The starting design is an antibody Fv that sits against a strand and several loops of its target, the molybdopterin synthase sulfur carrier subunit from Asticcacaulis.

Target: MIRVLFFGKISDLIGQREITVPHEAGLTLHRLRDTVFSDLMAAQALKPSDIHMSVNQTKAREDIALNDIDEVAFFSVFSGG

Starting design: VH: EVQLQQSGPELVKPGASVKISCKASGYTIANYFMNWVKQSPEKSLEWIGEMLASAGFITYNQNFKAKATLTVDQSSSTAYMQLKSLTSEDSAVYYCAREYRDKSSPPGYALDVWGTGTTVTVSS VL: DIQMTQSPASLSASVGATVTITCRTSENIYKYLAWYQQRQGKSPQLLVYAASTLADGVPSRFSGSGSGTQYSLKINSLQSEDVARYYCQHLIRTPYTFGGGTQLEIK

In silico complex, binder last:
């Protein structure tokens, strides 16, 4: 199981502060982002580049393979940066 | 014009704490990551951590987790870093710096605006 | 953490010369690299980001290049005001570590 946290305006857009997702072989940070935000991206409310990400308190711009019990955070800034 | 004005020099005793301020002007402080950087007397640079106040997100360099606390007061447009349990190893110049993201795909990132620097001297 | 190895540590060159400073990384940083200039007694200033994009207001005699684990800052037509300490930094994942710096002097 992977714990997923949402911060700031992303929490408002998703409507939740936290979810839990099953860990599956081959799951990566970018695949999880694309799955979690698929509806918002299809609606053009977000682009992948607007979403900042961390794995276990490490903010990263690269894709990362996820392990069971990992903690992922998603957050964004929609103005200024 | 974007500017980051830091508080003045600090001379403090071992074991004390200091709180360094970094006042932002020319932009909305909460919408950019504010980074903090230590410059040793030997001129090496160490990244301390960063905060995005609009999201309530903070990341620390593991080496500074027990030393530094980052905060932002959005109403005064001021970022703060508190350093505790000071020793002579903490004597340095400390910078705040704004993290910039351009509009490219993928985006480019940098510390585009640096504060004026705050010299902390821990007396022996 | 990603190790950043900057060379040379110091360098002396004549006005008008071309100089190159290098930054090697312990792993691929995918061009998430910035260069900074720090004149004596001043704050660092951004020169280059995204490996090769010149920051606004930076003279065109500065250029950055590289990919993977090897990056360079080049200064053409060296000027006396280019006397400074230069740093690379990666910004791919935290902590965003810096190179050890290069002190540039005019001889």
């Amino acid at each position: 199981m992977i714990r997923v946290l949402f911060f700031g305006k992303i929490s408002d857009l998703i409507g939740q502060r936290e979810i839990t997702v099953p860990h599956e072989a081959g799951l990566t940070l970018h695949r999880l982002r694309d799955t979690v935000f698929s509806d918002l991206m299809a609606a053009q409310a977000l682009k992948p580049s607007d979403i900042h990400m961390s794995v276990n308190q490490t903010k990263a711009r690269e894709d990362i393979a996820l392990n069971d019990i990992d903690e992922v955070a998603f957050f964004s800034v929609f103005s200024g940066g | 014009e974007v500017q980051l004005q830091q508080s003045g020099p600090e001379l403090v005793k071992p074991g004390a704490s200091v709180k360094i301020s970094c006042k932002a002007s020319g932009y909305t402080i909460a919408n950019y990551f504010m980074n903090w950087v230590k410059q040793s007397p030997e001129k090496s640079l160490e990244w301390i951590g960063e905060m995005l106040a609009s999201a309530g997100f903070i990341t620390y360099n593991q080496n500074f987790k027990a030393k530094a606390t980052l905060t932002v007061d959005q109403s005064s447009s001021t970022a703060y870093m508190q350093l505790k349990s000071l020793t002579s190893e903490d004597s340095a110049v400390y910078y705040c710096a704004r993290e910039y993201r351009d509009k490219s795909s993928p985006p480019g990132y940098a510390l585009d605006v640096w504060g004026t620097g705050t010299t902390v001297t821990v007396s022996s | 953490d990603i190790q950043m190895t900057q060379s040379p540590a110091s360098l002396s060159a004549s006005v008008g010369a071309t100089v190159t400073i290098t930054c090697r990384t312990s792993e691929n940083i995918y061009k998430y690299l910035a260069w900074y200039q720090q004149r004596q007694g001043k704050s660092p200033q951004l020169l280059v980001y995204a490996a090769s994009t010149l920051a606004d207001g930076v003279p065109s005699r500065f250029s950055g290049s590289g990919s993977g684990t090897q990056y360079s800052l080049k200064i053409n037509s060296l000027q006396s005001e280019d006397v400074a300490r230069y740093y690379c930094q990666h910004l791919i994942r935290t902590p965003y570590t810096f190179g050890g710096g290069t002190q540039l002097e005019i001889k």

Every structure and outcome here comes from computed predictions, not measurements. Binder residues are marked HC (heavy chain) or LC (light chain) and numbered sequentially along each chain; unmarked residues are the target's.

The target's Lys59 forms salt bridges with HC Glu50 and HC Glu99, and the latter also pairs with Arg61. LC CDR3 hydrogen-bonds along this same stretch. Nearby, HC Phe33, HC Leu52 and HC Phe57 gather around Phe75. Each step edits the baseline, the best design so far.

Step 1. What do HC phenylalanine 57 to isoleucine and LC tyrosine 32 to glutamine do to affinity?

Result: They sharply lower predicted affinity and are dropped. HC Phe57, in CDR2, rests against Ser54 and Phe75, and LC Tyr32, in CDR1, against Arg61. The variant cannot be placed reliably. One or both flat rings may provide packing that the replacements cannot.

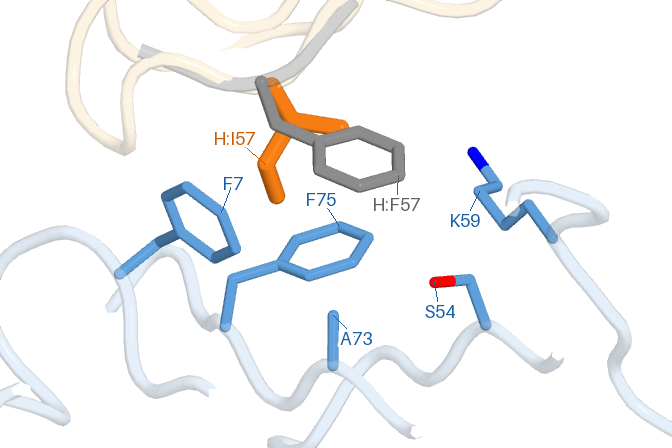
HC phenylalanine 57 to isoleucine, overlaid on the baseline pose, with the old side chain gray, the new one orange, and target residues including Ser54 and Phe75 blue. Each close-up shows one of several predicted models, with close polar atoms joined by dashes; the description keeps to bonds found in a majority of the models.

Step 2. Would HC threonine 28 to asparagine, HC alanine 55 to glutamate, HC arginine 101 to glycine and LC tyrosine 30 to glutamate compromise the binder's hold?

Result: Unlikely; the predicted hold tightens, and this becomes the baseline. Where alanine only grazed the target, HC Glu55 in CDR2 lies against Phe7 and Phe75 and hydrogen-bonds to the Gly8 backbone. HC Gly101 in CDR3 gives up arginine's links to Ser49, Asp50 and Gly81. HC Asn28 makes no lasting contact, and LC Glu30 sits near the like-charged Glu62. The longer reach of HC Glu55 may help, but no edit can be credited alone.

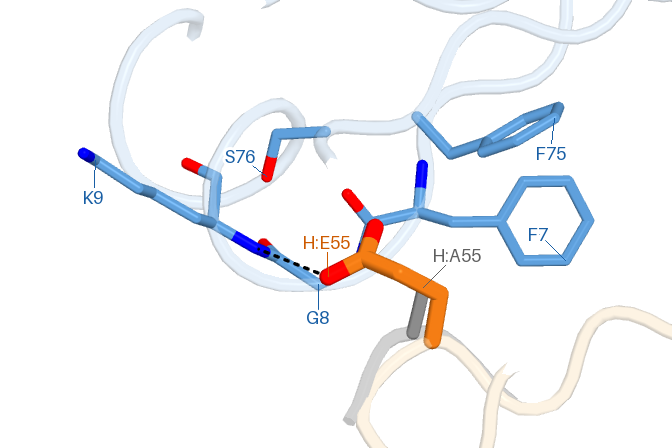
HC alanine 55 to glutamate, with target Phe7, Gly8 and Phe75.

Step 3. Would HC tyrosine 109 to glycine, LC leucine 91 to aspartate, LC isoleucine 92 to alanine and LC threonine 94 to proline disrupt binding?

Result: Yes, predicted binding is severely disrupted, so the baseline stays. HC Tyr109 normally leans on His52 and Arg61, while the three LC CDR3 residues make backbone hydrogen bonds to Lys59 or Arg61. Proline lacks an amide hydrogen to donate, and glycine and alanine offer little packing. Either could matter, but the variant has no trustworthy pose to inspect.

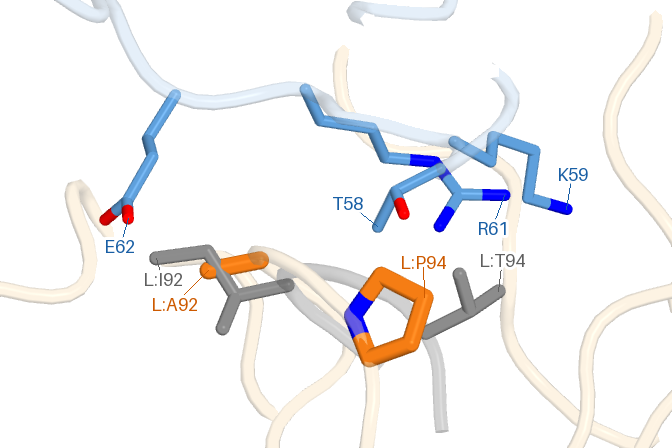
LC isoleucine 92 to alanine and LC threonine 94 to proline, with target Lys59, Arg61 and Glu62.

Step 4. What do HC tyrosine 100 to isoleucine and LC arginine 93 to serine do to affinity?

Result: They lower predicted affinity, and neither is kept. HC Ile100 loses tyrosine's contact with Gly80. LC Ser93 still touches Ala60 but, being short and neutral, cannot replace the salt bridge to Glu62. Either CDR3 loss could be responsible.

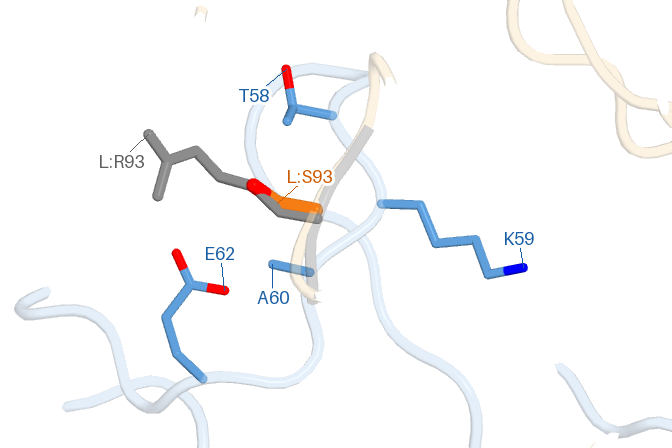
LC arginine 93 to serine, with target Ala60 and Glu62.

Step 5. Would HC leucine 52 to phenylalanine and LC leucine 91 to glutamine loosen the hold?

Result: Unlikely; the modelled hold stays about the same, and the baseline stands. HC Phe52 extends its contact from Val77 to Phe75 and Ser76, and LC Gln91 adds a hydrogen bond to Arg61. LC Tyr96 loses its bond to Lys59, however, so gains and losses may cancel.

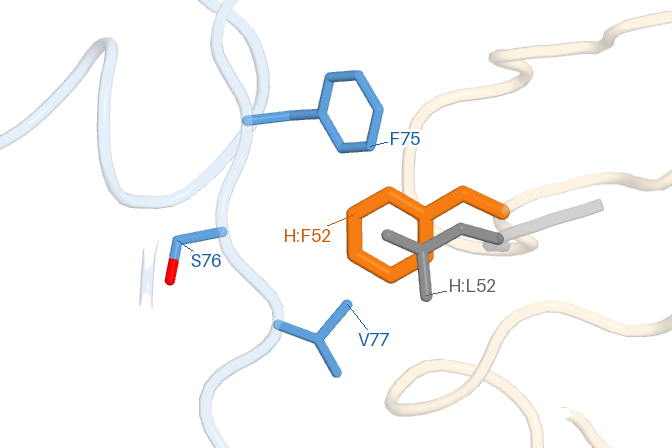
HC leucine 52 to phenylalanine, with target Phe75, Ser76 and Val77.

Step 6. Would HC glycine 101 to aspartate disrupt binding?

Result: No, predicted binding looks undisturbed, though the edit is not kept. Glycine skims Ser79 and Gly80, and aspartate only brushes His52. Neither engages the target much, which may explain the tolerance.

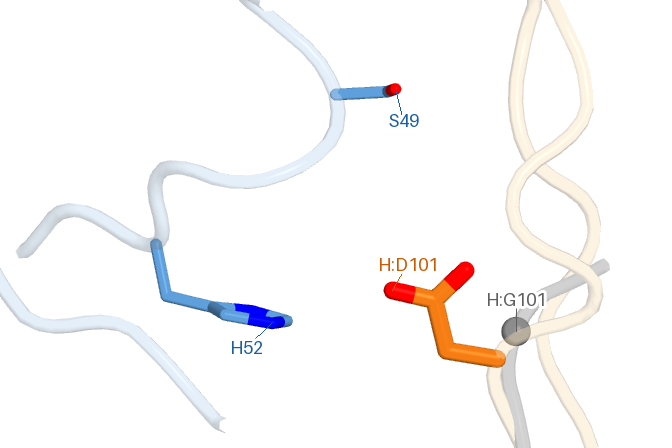
HC glycine 101 to aspartate, with target Ser49 and His52.

Step 7. How do HC asparagine 31 to aspartate and HC lysine 103 to glutamate affect affinity?

Result: Computed affinity holds steady, as does the baseline. HC Asp31 stays against Phe78 and adds a backbone hydrogen bond to it. HC Glu103 trades contact with Gly81 for a salt bridge to Lys47, while HC Pro107 leaves Ser49. The new polar links may barely repay the cost of shedding water.

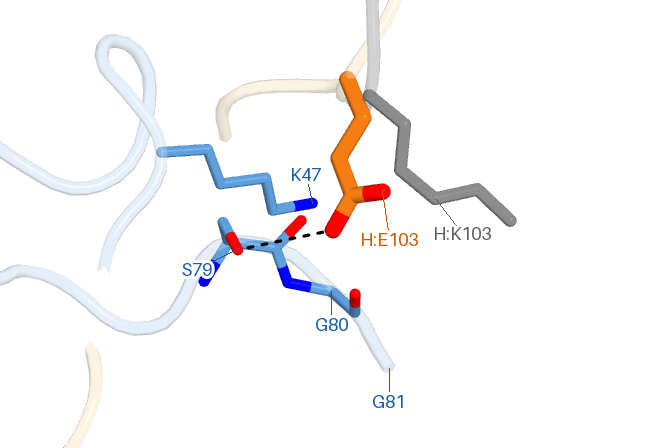
HC lysine 103 to glutamate, with target Lys47 and Gly81.

Step 8. Would HC leucine 52 to phenylalanine alone compromise the hold?

Result: Unlikely; the expected hold is much the same, and leucine stays. The ring adds Phe75 to the existing Val77 contact, while HC Tyr100 slips off Gly80. This patch seems to accept either hydrophobic side chain.

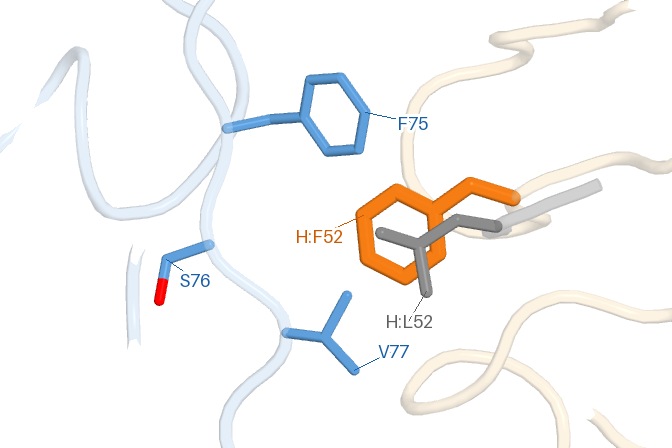
HC leucine 52 to phenylalanine, beside target Phe75 and Val77.

Step 9. Would HC asparagine 31 to glycine disrupt binding?

Result: No, it enhances predicted binding and joins the baseline. Asparagine at this CDR1 position rests on Phe78, whereas glycine only grazes Val77 and Phe78. Elsewhere, LC Arg93 picks up Thr58. The contacts do not clearly explain the gain; glycine's flexibility may let the loop settle more comfortably.

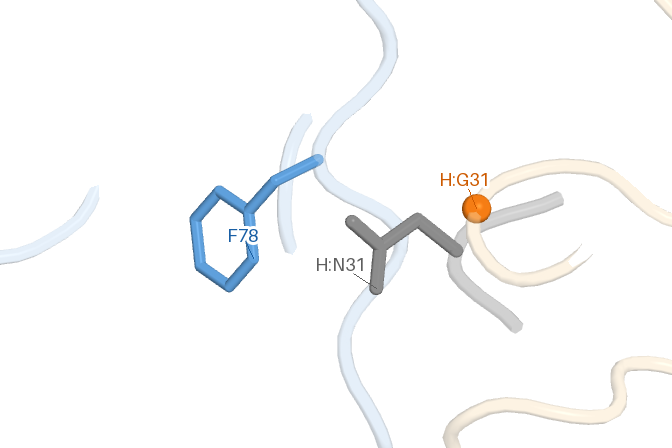
HC asparagine 31 to glycine, with target Phe78.

Step 10. What do HC lysine 103 to serine and LC tyrosine 96 to glutamate do to affinity?

Result: They raise predicted affinity, and both carry forward. In LC CDR3, tyrosine's hydrogen bonds to Lys59 and Arg61 become glutamate's salt bridges, a natural match for two positive charges. HC Ser103 brushes Gly81, where lysine had no stable contact in the baseline. The charge pairing looks the likelier cause, though this step does not separate the edits.

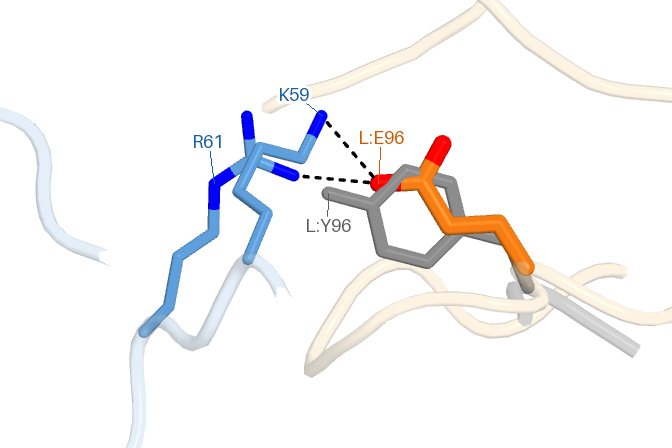
LC tyrosine 96 to glutamate, with target Lys59 and Arg61.

Step 11. Would HC tyrosine 32 to asparagine, HC tyrosine 109 to methionine, LC glutamate 30 to phenylalanine and LC threonine 94 to isoleucine compromise the hold?

Result: Yes, the predicted hold weakens greatly, and all four are discarded. The edits remove the HC rings lying against Phe78, His52 and Arg61, alter the LC threonine bonded to Lys59, and remove a like charge near Glu62. No dependable pose emerges. HC Tyr109 and LC Thr94 also change in step 3, making them suspects without isolating either.

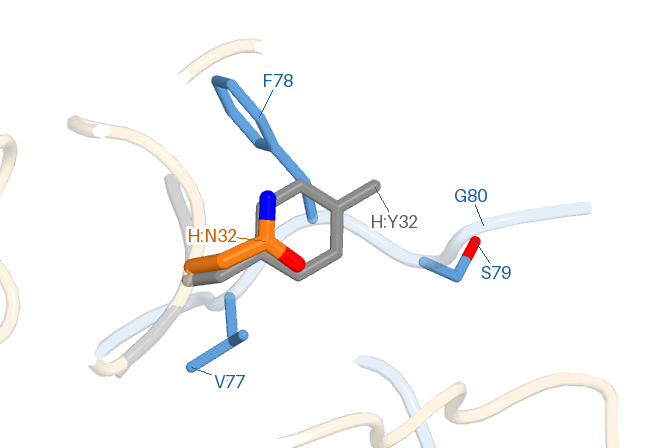
HC tyrosine 32 to asparagine, overlaid on the baseline pose, with target Val77 through Gly80.

Step 12. Would HC leucine 52 to phenylalanine with HC glutamate 99 to leucine disrupt binding?

Result: Yes, modelled binding suffers badly, and the baseline stays. HC Leu99 in CDR3 cannot form glutamate's salt bridges to Lys59 and Arg61, and LC Glu96 loses its bridge to Lys59 too. HC Phe52 keeps Phe75 and swaps Val77 for Phe7. Since that edit is neutral on an earlier baseline, the missing charge is the probable cause.

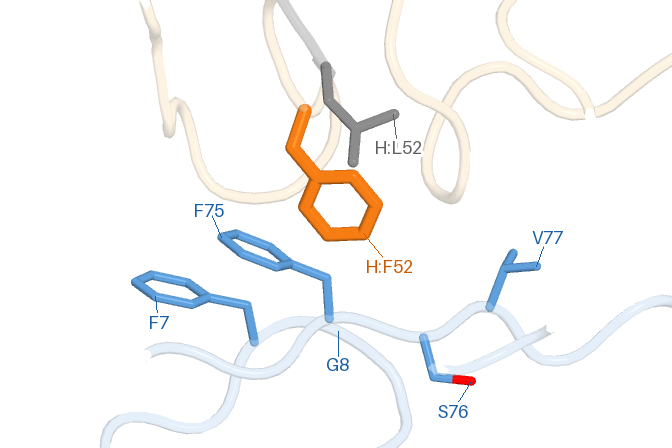
HC leucine 52 to phenylalanine, with target Phe7, Phe75 and Val77.

Step 13. What do HC threonine 59 to leucine and HC serine 103 to glutamate do to affinity?

Result: Nothing meaningful in the prediction, so neither is kept. HC Leu59 in CDR2 settles against Gln57 and Lys59, where threonine hardly reached Gln57. HC Glu103 exchanges a faint touch on Gly81 for a hydrogen bond to Ser79. These added contacts seem to be worth little.

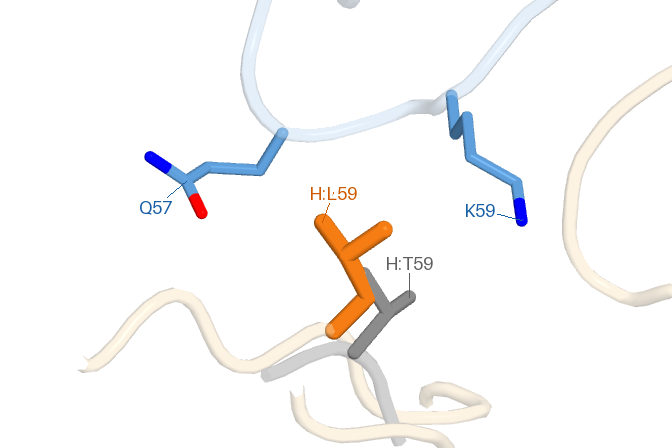
HC threonine 59 to leucine, with target Gln57 and Lys59.

Step 14. Would LC glutamate 96 to tyrosine compromise the hold?

Result: Yes, the predicted hold is far weaker, so glutamate stays. Tyrosine still hydrogen-bonds to Lys59 and Arg61, but the salt bridges are gone. This reversal isolates the value of LC Glu96 and suggests that neutral hydrogen bonds are a poor substitute for charge here.

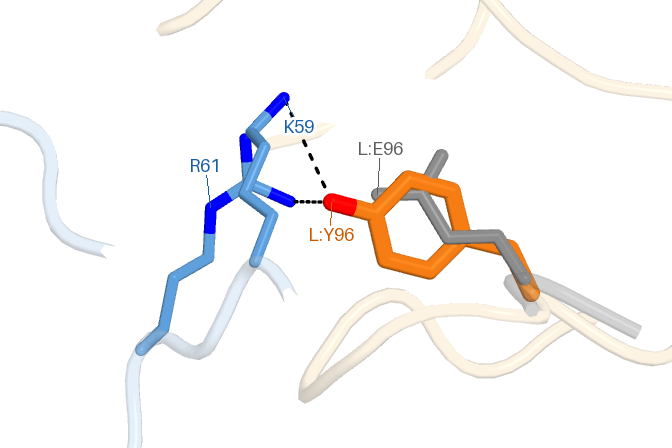
LC glutamate 96 to tyrosine, with target Lys59 and Arg61.

Step 15. Would HC threonine 59 to leucine alone disrupt binding?

Result: No, computed binding looks undisturbed, and the baseline is unchanged. Leucine again turns a glancing touch on Gln57 into packing with Gln57 and Lys59. A hydrophobic side chain may gain little from such polar neighbours.

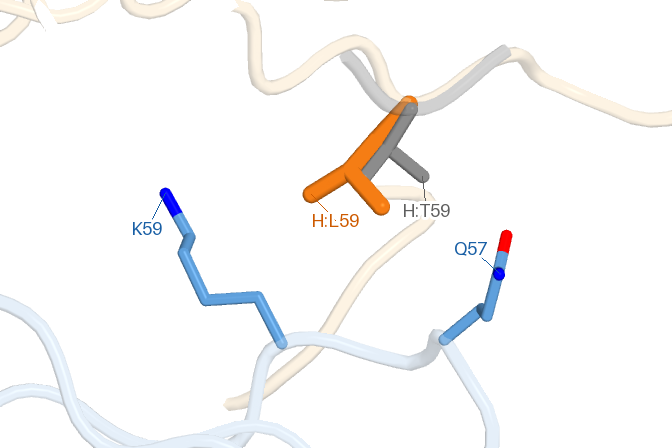
HC threonine 59 to leucine, beside target Gln57 and Lys59.

The best design is the one from step 10, carrying HC Asn28, HC Gly31, HC Glu55, HC Gly101, HC Ser103, LC Glu30 and LC Glu96. It is predicted to bind far better than the start, with moderate confidence in its interface.

Final design: VH: EVQLQQSGPELVKPGASVKISCKASGYNIAGYFMNWVKQSPEKSLEWIGEMLASEGFITYNQNFKAKATLTVDQSSSTAYMQLKSLTSEDSAVYYCAREYGDSSSPPGYALDVWGTGTTVTVSS VL: DIQMTQSPASLSASVGATVTITCRTSENIEKYLAWYQQRQGKSPQLLVYAASTLADGVPSRFSGSGSGTQYSLKINSLQSEDVARYYCQHLIRTPETFGGGTQLEIK

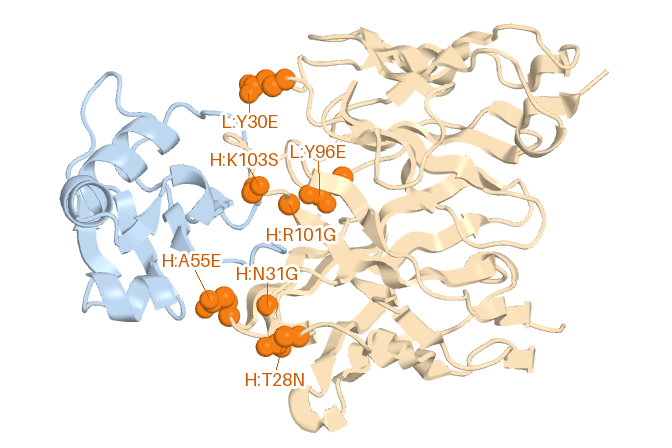
The final complex, with the target pale blue, the binder pale orange, and side chains that differ from the start as orange spheres.

The predictions most clearly favor negative charge facing Lys59 and Arg61. LC Glu96 has direct support, HC Glu99 is strongly implicated, and HC Glu50 completes the cluster. They also appear to favor keeping the LC CDR3 backbone bonds, LC Arg93 opposite Glu62, and aromatic rings at HC 32, 57, 100 and 109 and LC 32, although these positions change only in groups.

Near Phe75 and Val77, either leucine or phenylalanine serves at HC 52, and beside Phe78, glycine is preferred at HC 31. Extra contacts from HC 59 or HC 103 bring no evident benefit. Above all, the predictions argue against neutralizing the acidic cluster or replacing several of the surrounding packing residues at once.